The starting design is a nanobody modelled against a universal stress protein from Alphaproteobacteria, with residues numbered sequentially along each chain.

Target: MYHNILVPVSFDPERDVTGPLKAARLLSAPGAKVTLLHVIEQVPAYAISYIPADFMEDTRRALQAELDGLAKTLPNAEGQLVEGHSGRTILDWAEQNGPDLIILASHRPSMQDLIWGSTSGHVVRHAACAVHVLR

Starting nanobody: QVQLQESGGGLVQAGGSLRLSCAASAATISNYIMGWYRQAPGKERAAAAAASPSGKTAAADSVKGRFTISRDNAKNTVYLQMNSLKPEDTAVYYCAAINRFRLSKIYWGQGTQVTVSS

Structure prediction before any mutation:
Amino acid sequence: MYHNILVPVSFDPERDVTGPLKAARLLSAPGAKVTLLHVIEQVPAYAISYIPADFMEDTRRALQAELDGLAKTLPNAEGQLVEGHSGRTILDWAEQNGPDLIILASHRPSMQDLIWGSTSGHVVRHAACAVHVLR
Amino acid sequence: QVQLQESGGGLVQAGGSLRLSCAASAATISNYIMGWYRQAPGKERAAAAAASPSGKTAAADSVKGRFTISRDNAKNTVYLQMNSLKPEDTAVYYCAAINRFRLSKIYWGQGTQVTVSS
């Protein structure tokens, strides 16, 4: 059983986040801390110059609210937002905060998402702690 | 995922006006940045105007004061009012959408041609 669990989450409307949250609950030791982490990736460069003012702050607030809602479904969880490249940022967070488990959702091998597969593979190869990958 | 269909393009004389429409389907636009991009012959696609979910707008300097973006969330539609058109505005105009919860992906319409004659 694990005591400090990191769960990277995405808010793709087509993705069900319940599997990773259930895994976090089932793999938790009593009193385990769970961190739900969302990495805010960059808007594509050719779109960035026309982003309306304060949009990023408004988006951070909306994402934090969604993340807090998910965290309320677990007994000892909190949500955190970090900006960056998803795989690198997950590993940097893990180095700084010392989780003993990272829970990842991944696609079936026959239906690969290039960006998603890249993140999962990068984390699995370089994490210093246990990684649980849901399929 | 959101699907976008532009309409309202055509041929117009310099100094004239044109109104583009972008109908969205398969998703509501309430959590999307909606924008208009354009691609002139031989050039890269460039942003012209955008409207956030909260209604704040931004526009390229080349079109400020002449182009106005608006959105009607109830009709799931975004508009570009283009006034004082110049031959330099000749381009294919694309509607674009970015989900505020997944900023790295842009959804595109098929484009509508705007041609401004002198």

The nanobody's CDR3 loop lies across a hydrophobic patch that includes target F11, V43, F55, M56 and L63, and makes polar contacts with target D12 and E41. CDR1 and CDR2 meet the stretch from target Y50 to F55, while framework residues rest against target Y46 and Y50. All structures and binding effects here are computed, and none is measured. Each candidate is compared with the incumbent, the best design up to that point.

## Candidate 1: F101Y + I106V

In CDR3, F101 contacts target F11, A62, L63 and E66, and I106 lies against target P44 and Y46. The pair of substitutions is predicted to stabilize the complex, and this candidate becomes the incumbent. Y101 keeps target F11 and L63, while the smaller V106 keeps both its partners. The contacts offer no clear explanation, and neither substitution can be credited alone.

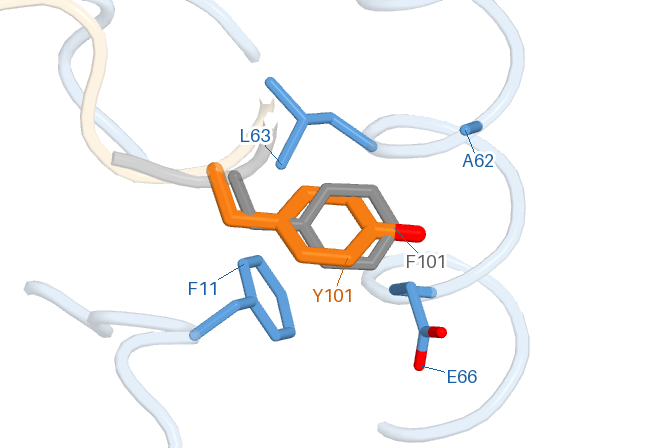
F101Y beside target F11, A62, L63 and E66, with the old side chain gray, the new one orange and target residues blue. Dashes in these pictures mark polar contacts in a single prediction; the description keeps to bonds found in a majority of the models.

## Candidate 2: A51T

A51 in CDR2 only grazes target P52. Threonine scores about the same, so the incumbent stays. The larger side chain is just as peripheral to the interface.

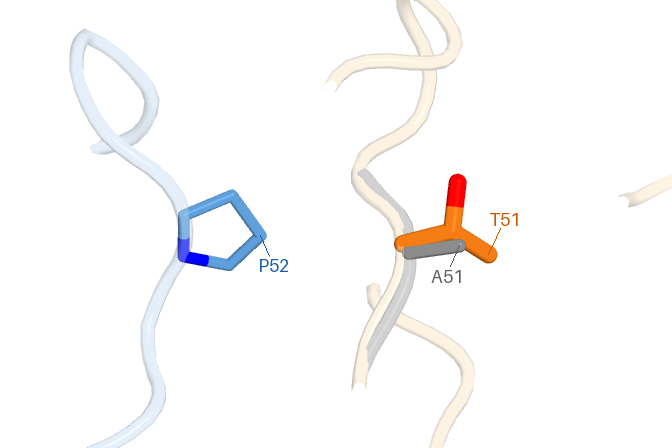
A51T near target P52.

## Candidate 3: K105R

K105 in CDR3 has no lasting contact with the target. Predicted stability is essentially unchanged with arginine, which keeps the positive charge and also finds no steady partner.

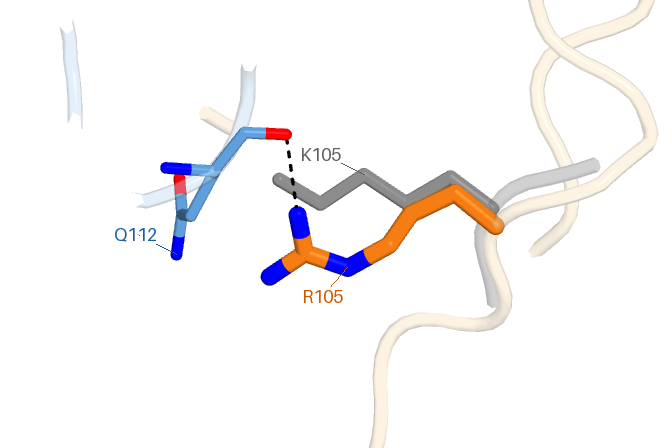
K105R with target Q112.

## Candidate 4: A58S

The methyl group of binder A58, in CDR2, sits against target Y50 and P52. The score neither favors nor penalizes serine. It hydrogen bonds to the backbone of target Y50 in place of those nonpolar contacts, apparently an even trade.

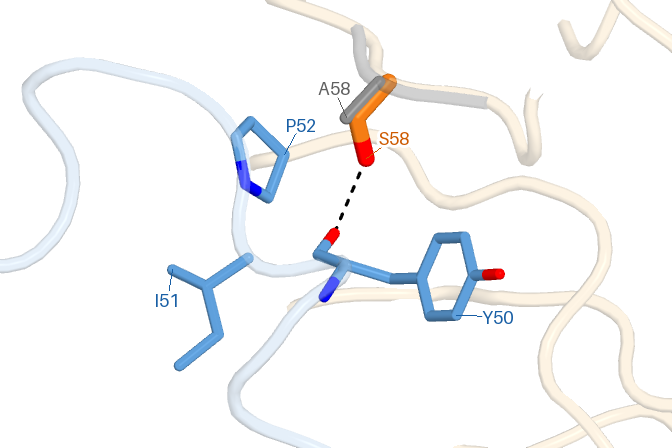
A58S beside target Y50, I51 and P52.

## Candidate 5: Y101S

The incumbent's Y101 touches target F11 in a loop and L63 in a helix. Serine is predicted to destabilize the complex. It contacts only F11, and is probably too short to cover both hydrophobic residues.

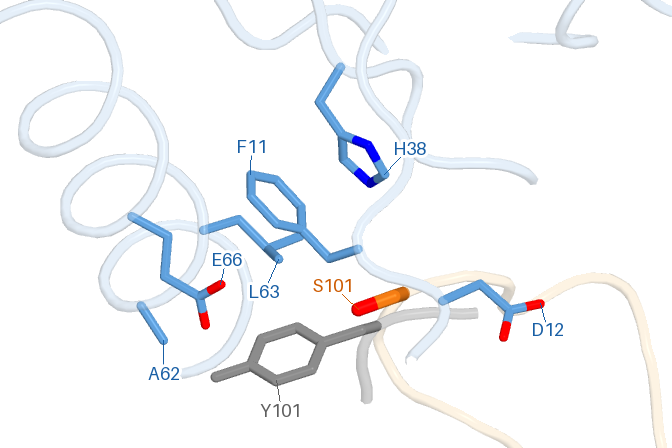
Y101S among target F11, D12, H38, A62, L63 and E66.

## Candidate 6: Y101W

Here the tyrosine spanning target F11 and L63 gives way to a larger ring system. The candidate is level with the incumbent by the score and is not kept. Tryptophan also reaches target A62 and E66, so the site seems to have spare room without rewarding extra coverage.

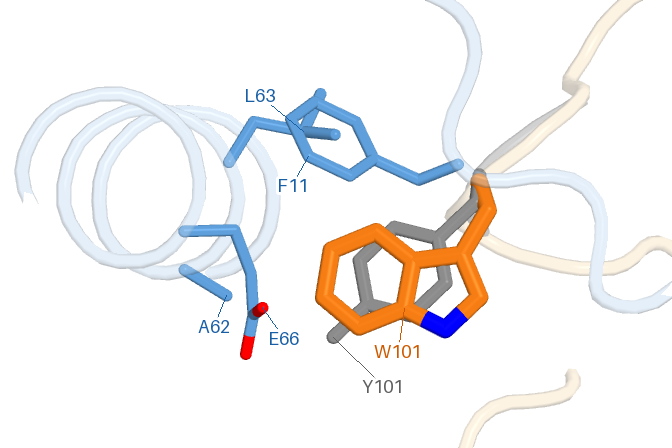
Y101W beside target F11, A62, L63 and E66.

## Candidate 7: A51V

Binder A51, at the fringe of target P52, becomes a branched hydrophobic residue. No real change in stability is predicted, and valine still only brushes the proline. Nearby, target D54 trades its salt bridge with binder K56 for hydrogen bonds with binder S52 and S54, to no evident benefit.

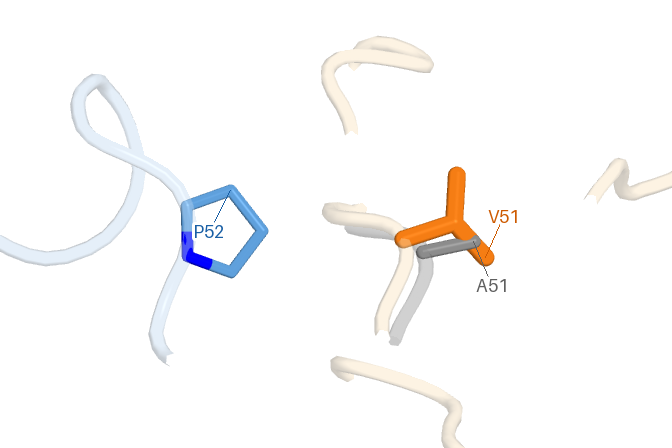
A51V near target P52.

## Candidate 8: A59S

A59 in CDR2 makes marginal contact with target Y50. Serine ties with the incumbent, and its contact is equally faint. Target D54 again switches from binder K56 to the serines at 52 and 54, suggesting that the two arrangements are comparable.

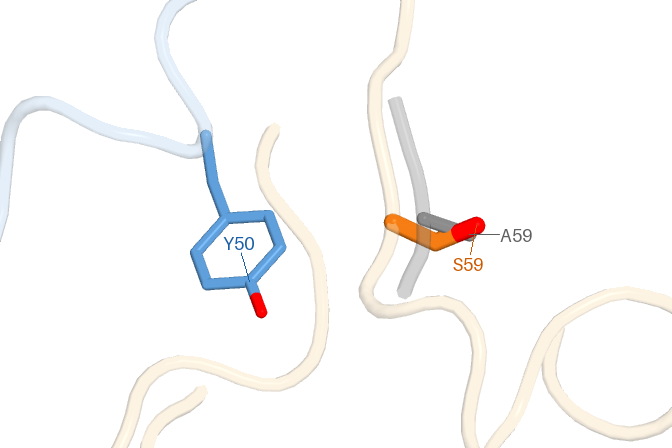
A59S near target Y50.

## Candidate 9: N99M

N99 in CDR3 lightly touches target P13. With methionine, the candidate is inferior by the score, even though the new side chain makes fuller contact with the proline. The contacts do not explain this, though asparagine may help shape the binder's loop.

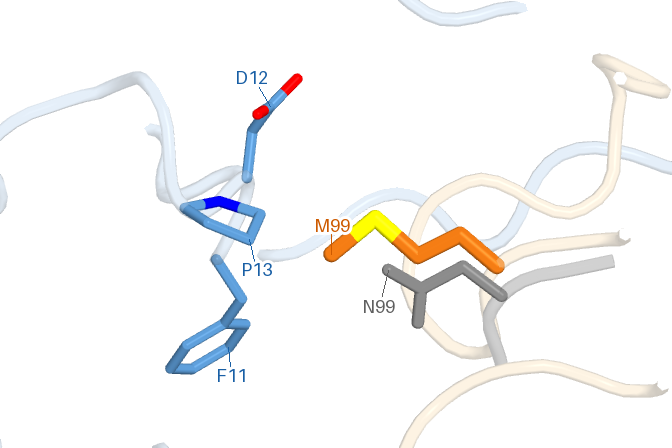
N99M beside target F11, D12 and P13.

## Candidate 10: S52F

Binder S52, in CDR2, nestles against target P52. Phenylalanine here is predicted to destabilize the complex. It still meets the proline, but three contacts disappear: binder A58 with target P52, binder A60 with target Y50, and binder R100 with target T59. The bulky ring probably pushes the surfaces apart.

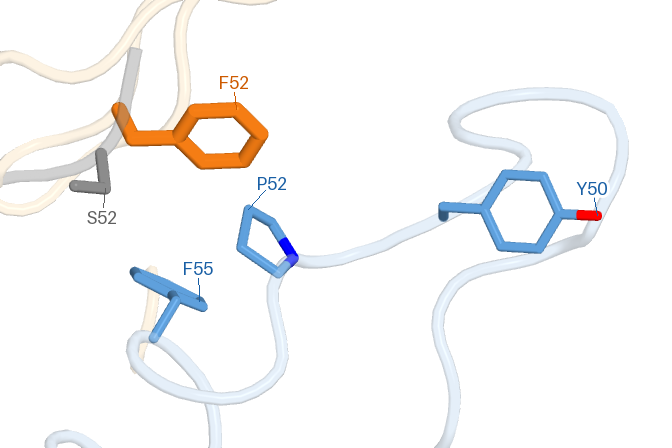
S52F beside target Y50, P52 and F55.

## Candidate 11: I33L

I33 in CDR1 contacts target I51, P52 and F55. Leucine proves superior by the score and joins Y101 and V106 in the new incumbent. It keeps target P52 and F55 but releases I51. Binder S52 gains contact with target F55, and binder S52 and S54 replace the K56 salt bridge with hydrogen bonds to target D54.

Those shifts also appear in candidate 8 without a gain, so they are an unlikely explanation by themselves. Leucine, branching farther from the backbone, may simply fit better against the proline and phenylalanine.

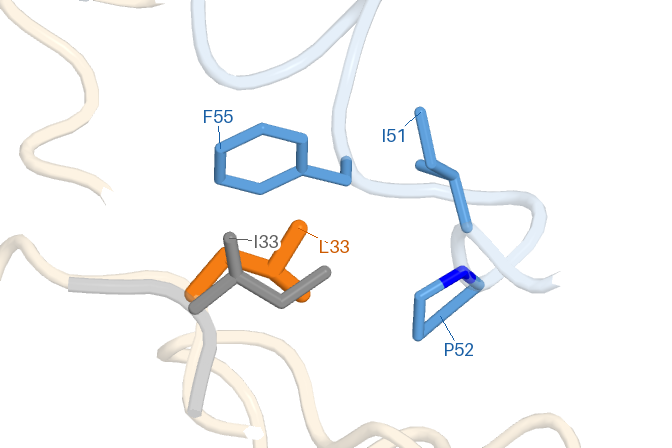
I33L beside target I51, P52 and F55.

## Candidate 12: Y101E

In this incumbent, Y101 touches target E66 as well as F11 and L63. A predicted loss of stability follows the change to glutamate. It still reaches F11 and L63, but brings a negative charge close to E66. Repulsion and the missing ring are both plausible causes.

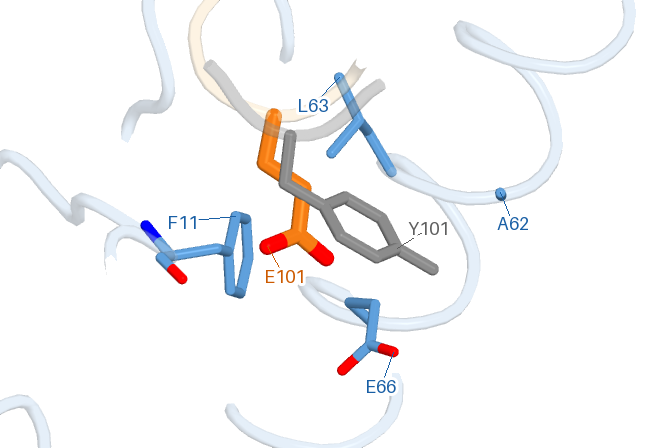
Y101E beside target F11, A62, L63 and E66.

## Candidate 13: Y101L

Leucine offers a hydrophobic but nonaromatic alternative to the tyrosine lying on target F11, L63 and E66. The score rates it inferior. Only the L63 contact survives, which suggests that this site needs the breadth of a ring as well as hydrophobicity.

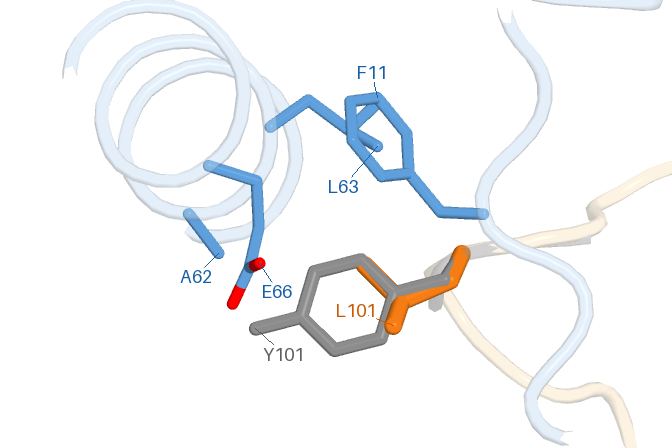
Y101L beside target F11, A62, L63 and E66.

## Candidate 14: S52R + R102K

Binder S52 touches target P52 and F55 and hydrogen bonds to D54, while R102 in CDR3 forms a salt bridge with target D12. Together, the substitutions are predicted to destabilize the complex severely. Both new residues make salt bridges, R52 with target D54 and K102 with target E41. However, binder L33 and A50 lose target P52, and binder S54 loses its hydrogen bond. Crowding at position 52 would echo candidate 10, although this pair cannot separate the two effects.

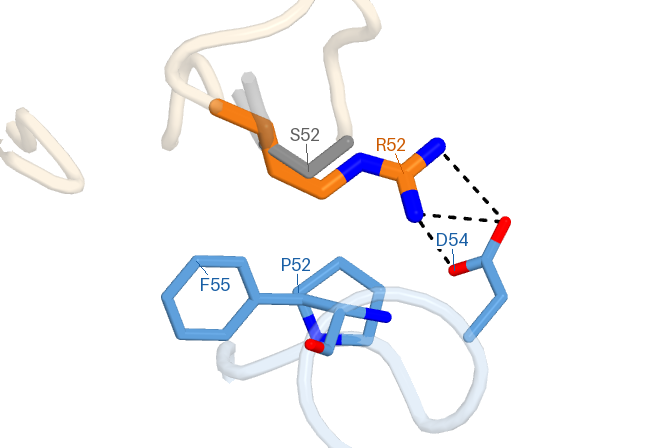
S52R beside target P52, D54 and F55.

## Candidate 15: L103G + S104N

In CDR3, L103 sits among target V43, F55, M56 and T59, and S104 hydrogen bonds to target E41. This candidate is far inferior by the score. N104 keeps that bond and adds a backbone hydrogen bond with target Q42, but G103 only skims the target's loop from E41 to P44. Binder R102 also ends up near the like-charged target R15. Losing leucine's hydrophobic contacts is the likeliest cause, though neither substitution is tested alone.

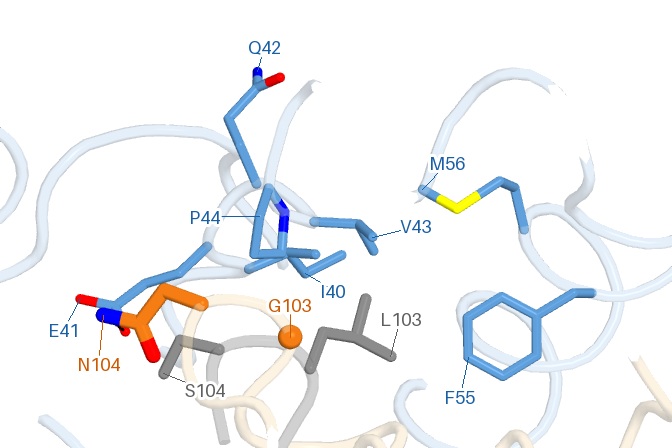
L103G + S104N beside target I40 through P44, F55 and M56.

## Candidate 16: R102K

The arginine paired with target D12 now becomes lysine on its own. Predicted stability holds about steady, and the incumbent remains. Lysine pairs with target E41 instead, so either acidic partner seems to serve. This points to S52R as the main liability in candidate 14.

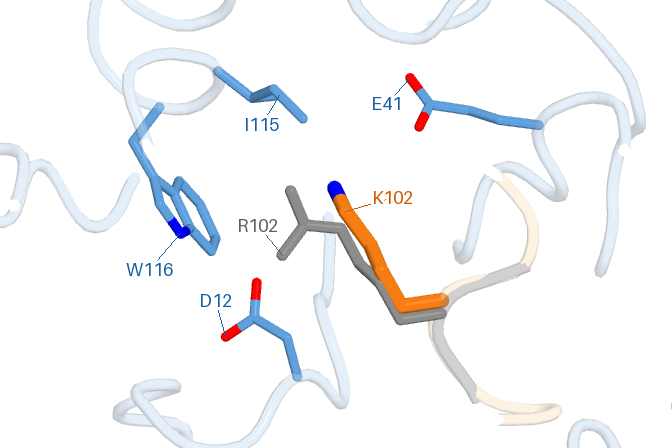
R102K with target D12, E41, I115 and W116.

## Candidate 17: R100T

R100 in CDR3 lies along target F55 and T59. Threonine is predicted to destabilize the complex. It makes only glancing contact with target F55, T59 and L63, and binder Y101 loses target E66. Arginine's long side chain probably serves as a packing surface here, since it has no salt bridge.

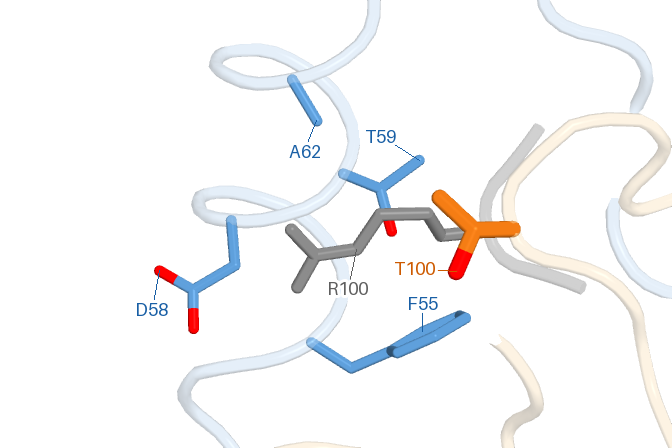
R100T beside target F55, D58, T59 and A62.

## Candidate 18: Y101F

Removing the hydroxyl from Y101, which touches target F11, L63 and E66, restores the original residue. The score is about even, and tyrosine stays. Phenylalanine contacts target F11, A62 and L63, so the ring appears to matter more than the hydroxyl. This hints that I106V contributes to candidate 1's gain, although the comparison here includes L33.

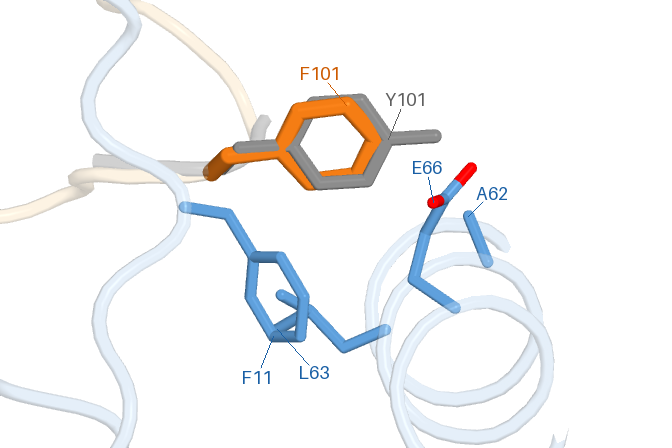
Y101F beside target F11, A62, L63 and E66.

## The resulting design

The best design overall is candidate 11, carrying I33L + F101Y + I106V. It is far superior to the start by the score, and its predicted interface is of moderate confidence.

Final nanobody: QVQLQESGGGLVQAGGSLRLSCAASAATISNYLMGWYRQAPGKERAAAAAASPSGKTAAADSVKGRFTISRDNAKNTVYLQMNSLKPEDTAVYYCAAINRYRLSKVYWGQGTQVTVSS

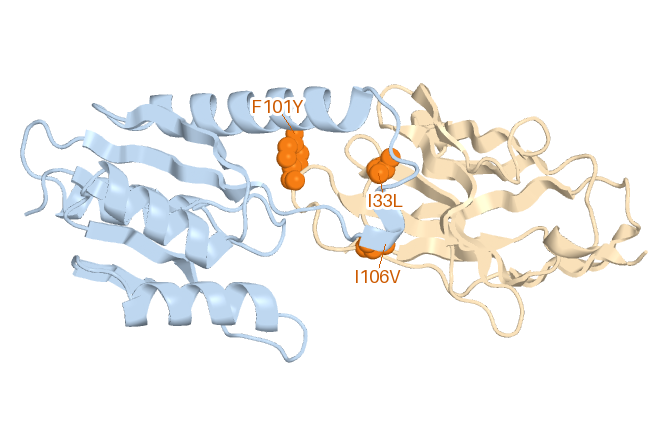
The final complex, with the target pale blue, the binder pale orange and the side chains that differ from the start as orange spheres.

## What this target wants

The predictions favor close hydrophobic packing around target P52 and F55, with leucine at binder position 33 and a small serine at 52. In CDR3, they favor an aromatic ring at 101 across target F11 and L63, the long arginine at 100, and probably leucine at 103. Binder V106 and W108 cover target Y46, while small alanines lie against target Y50.

Polar contacts look more flexible. Arginine or lysine at binder position 102 finds an acidic partner, and target D54 accepts either serine hydrogen bonds or a lysine salt bridge. The modest changes tried at binder positions 51, 58, 59 and 105 make little predicted difference.

The models argue against bulk at binder position 52, methionine at 99, a short side chain at 100, and small, acidic or aliphatic residues at 101. An added salt bridge or hydrogen bond does not appear to compensate for lost packing.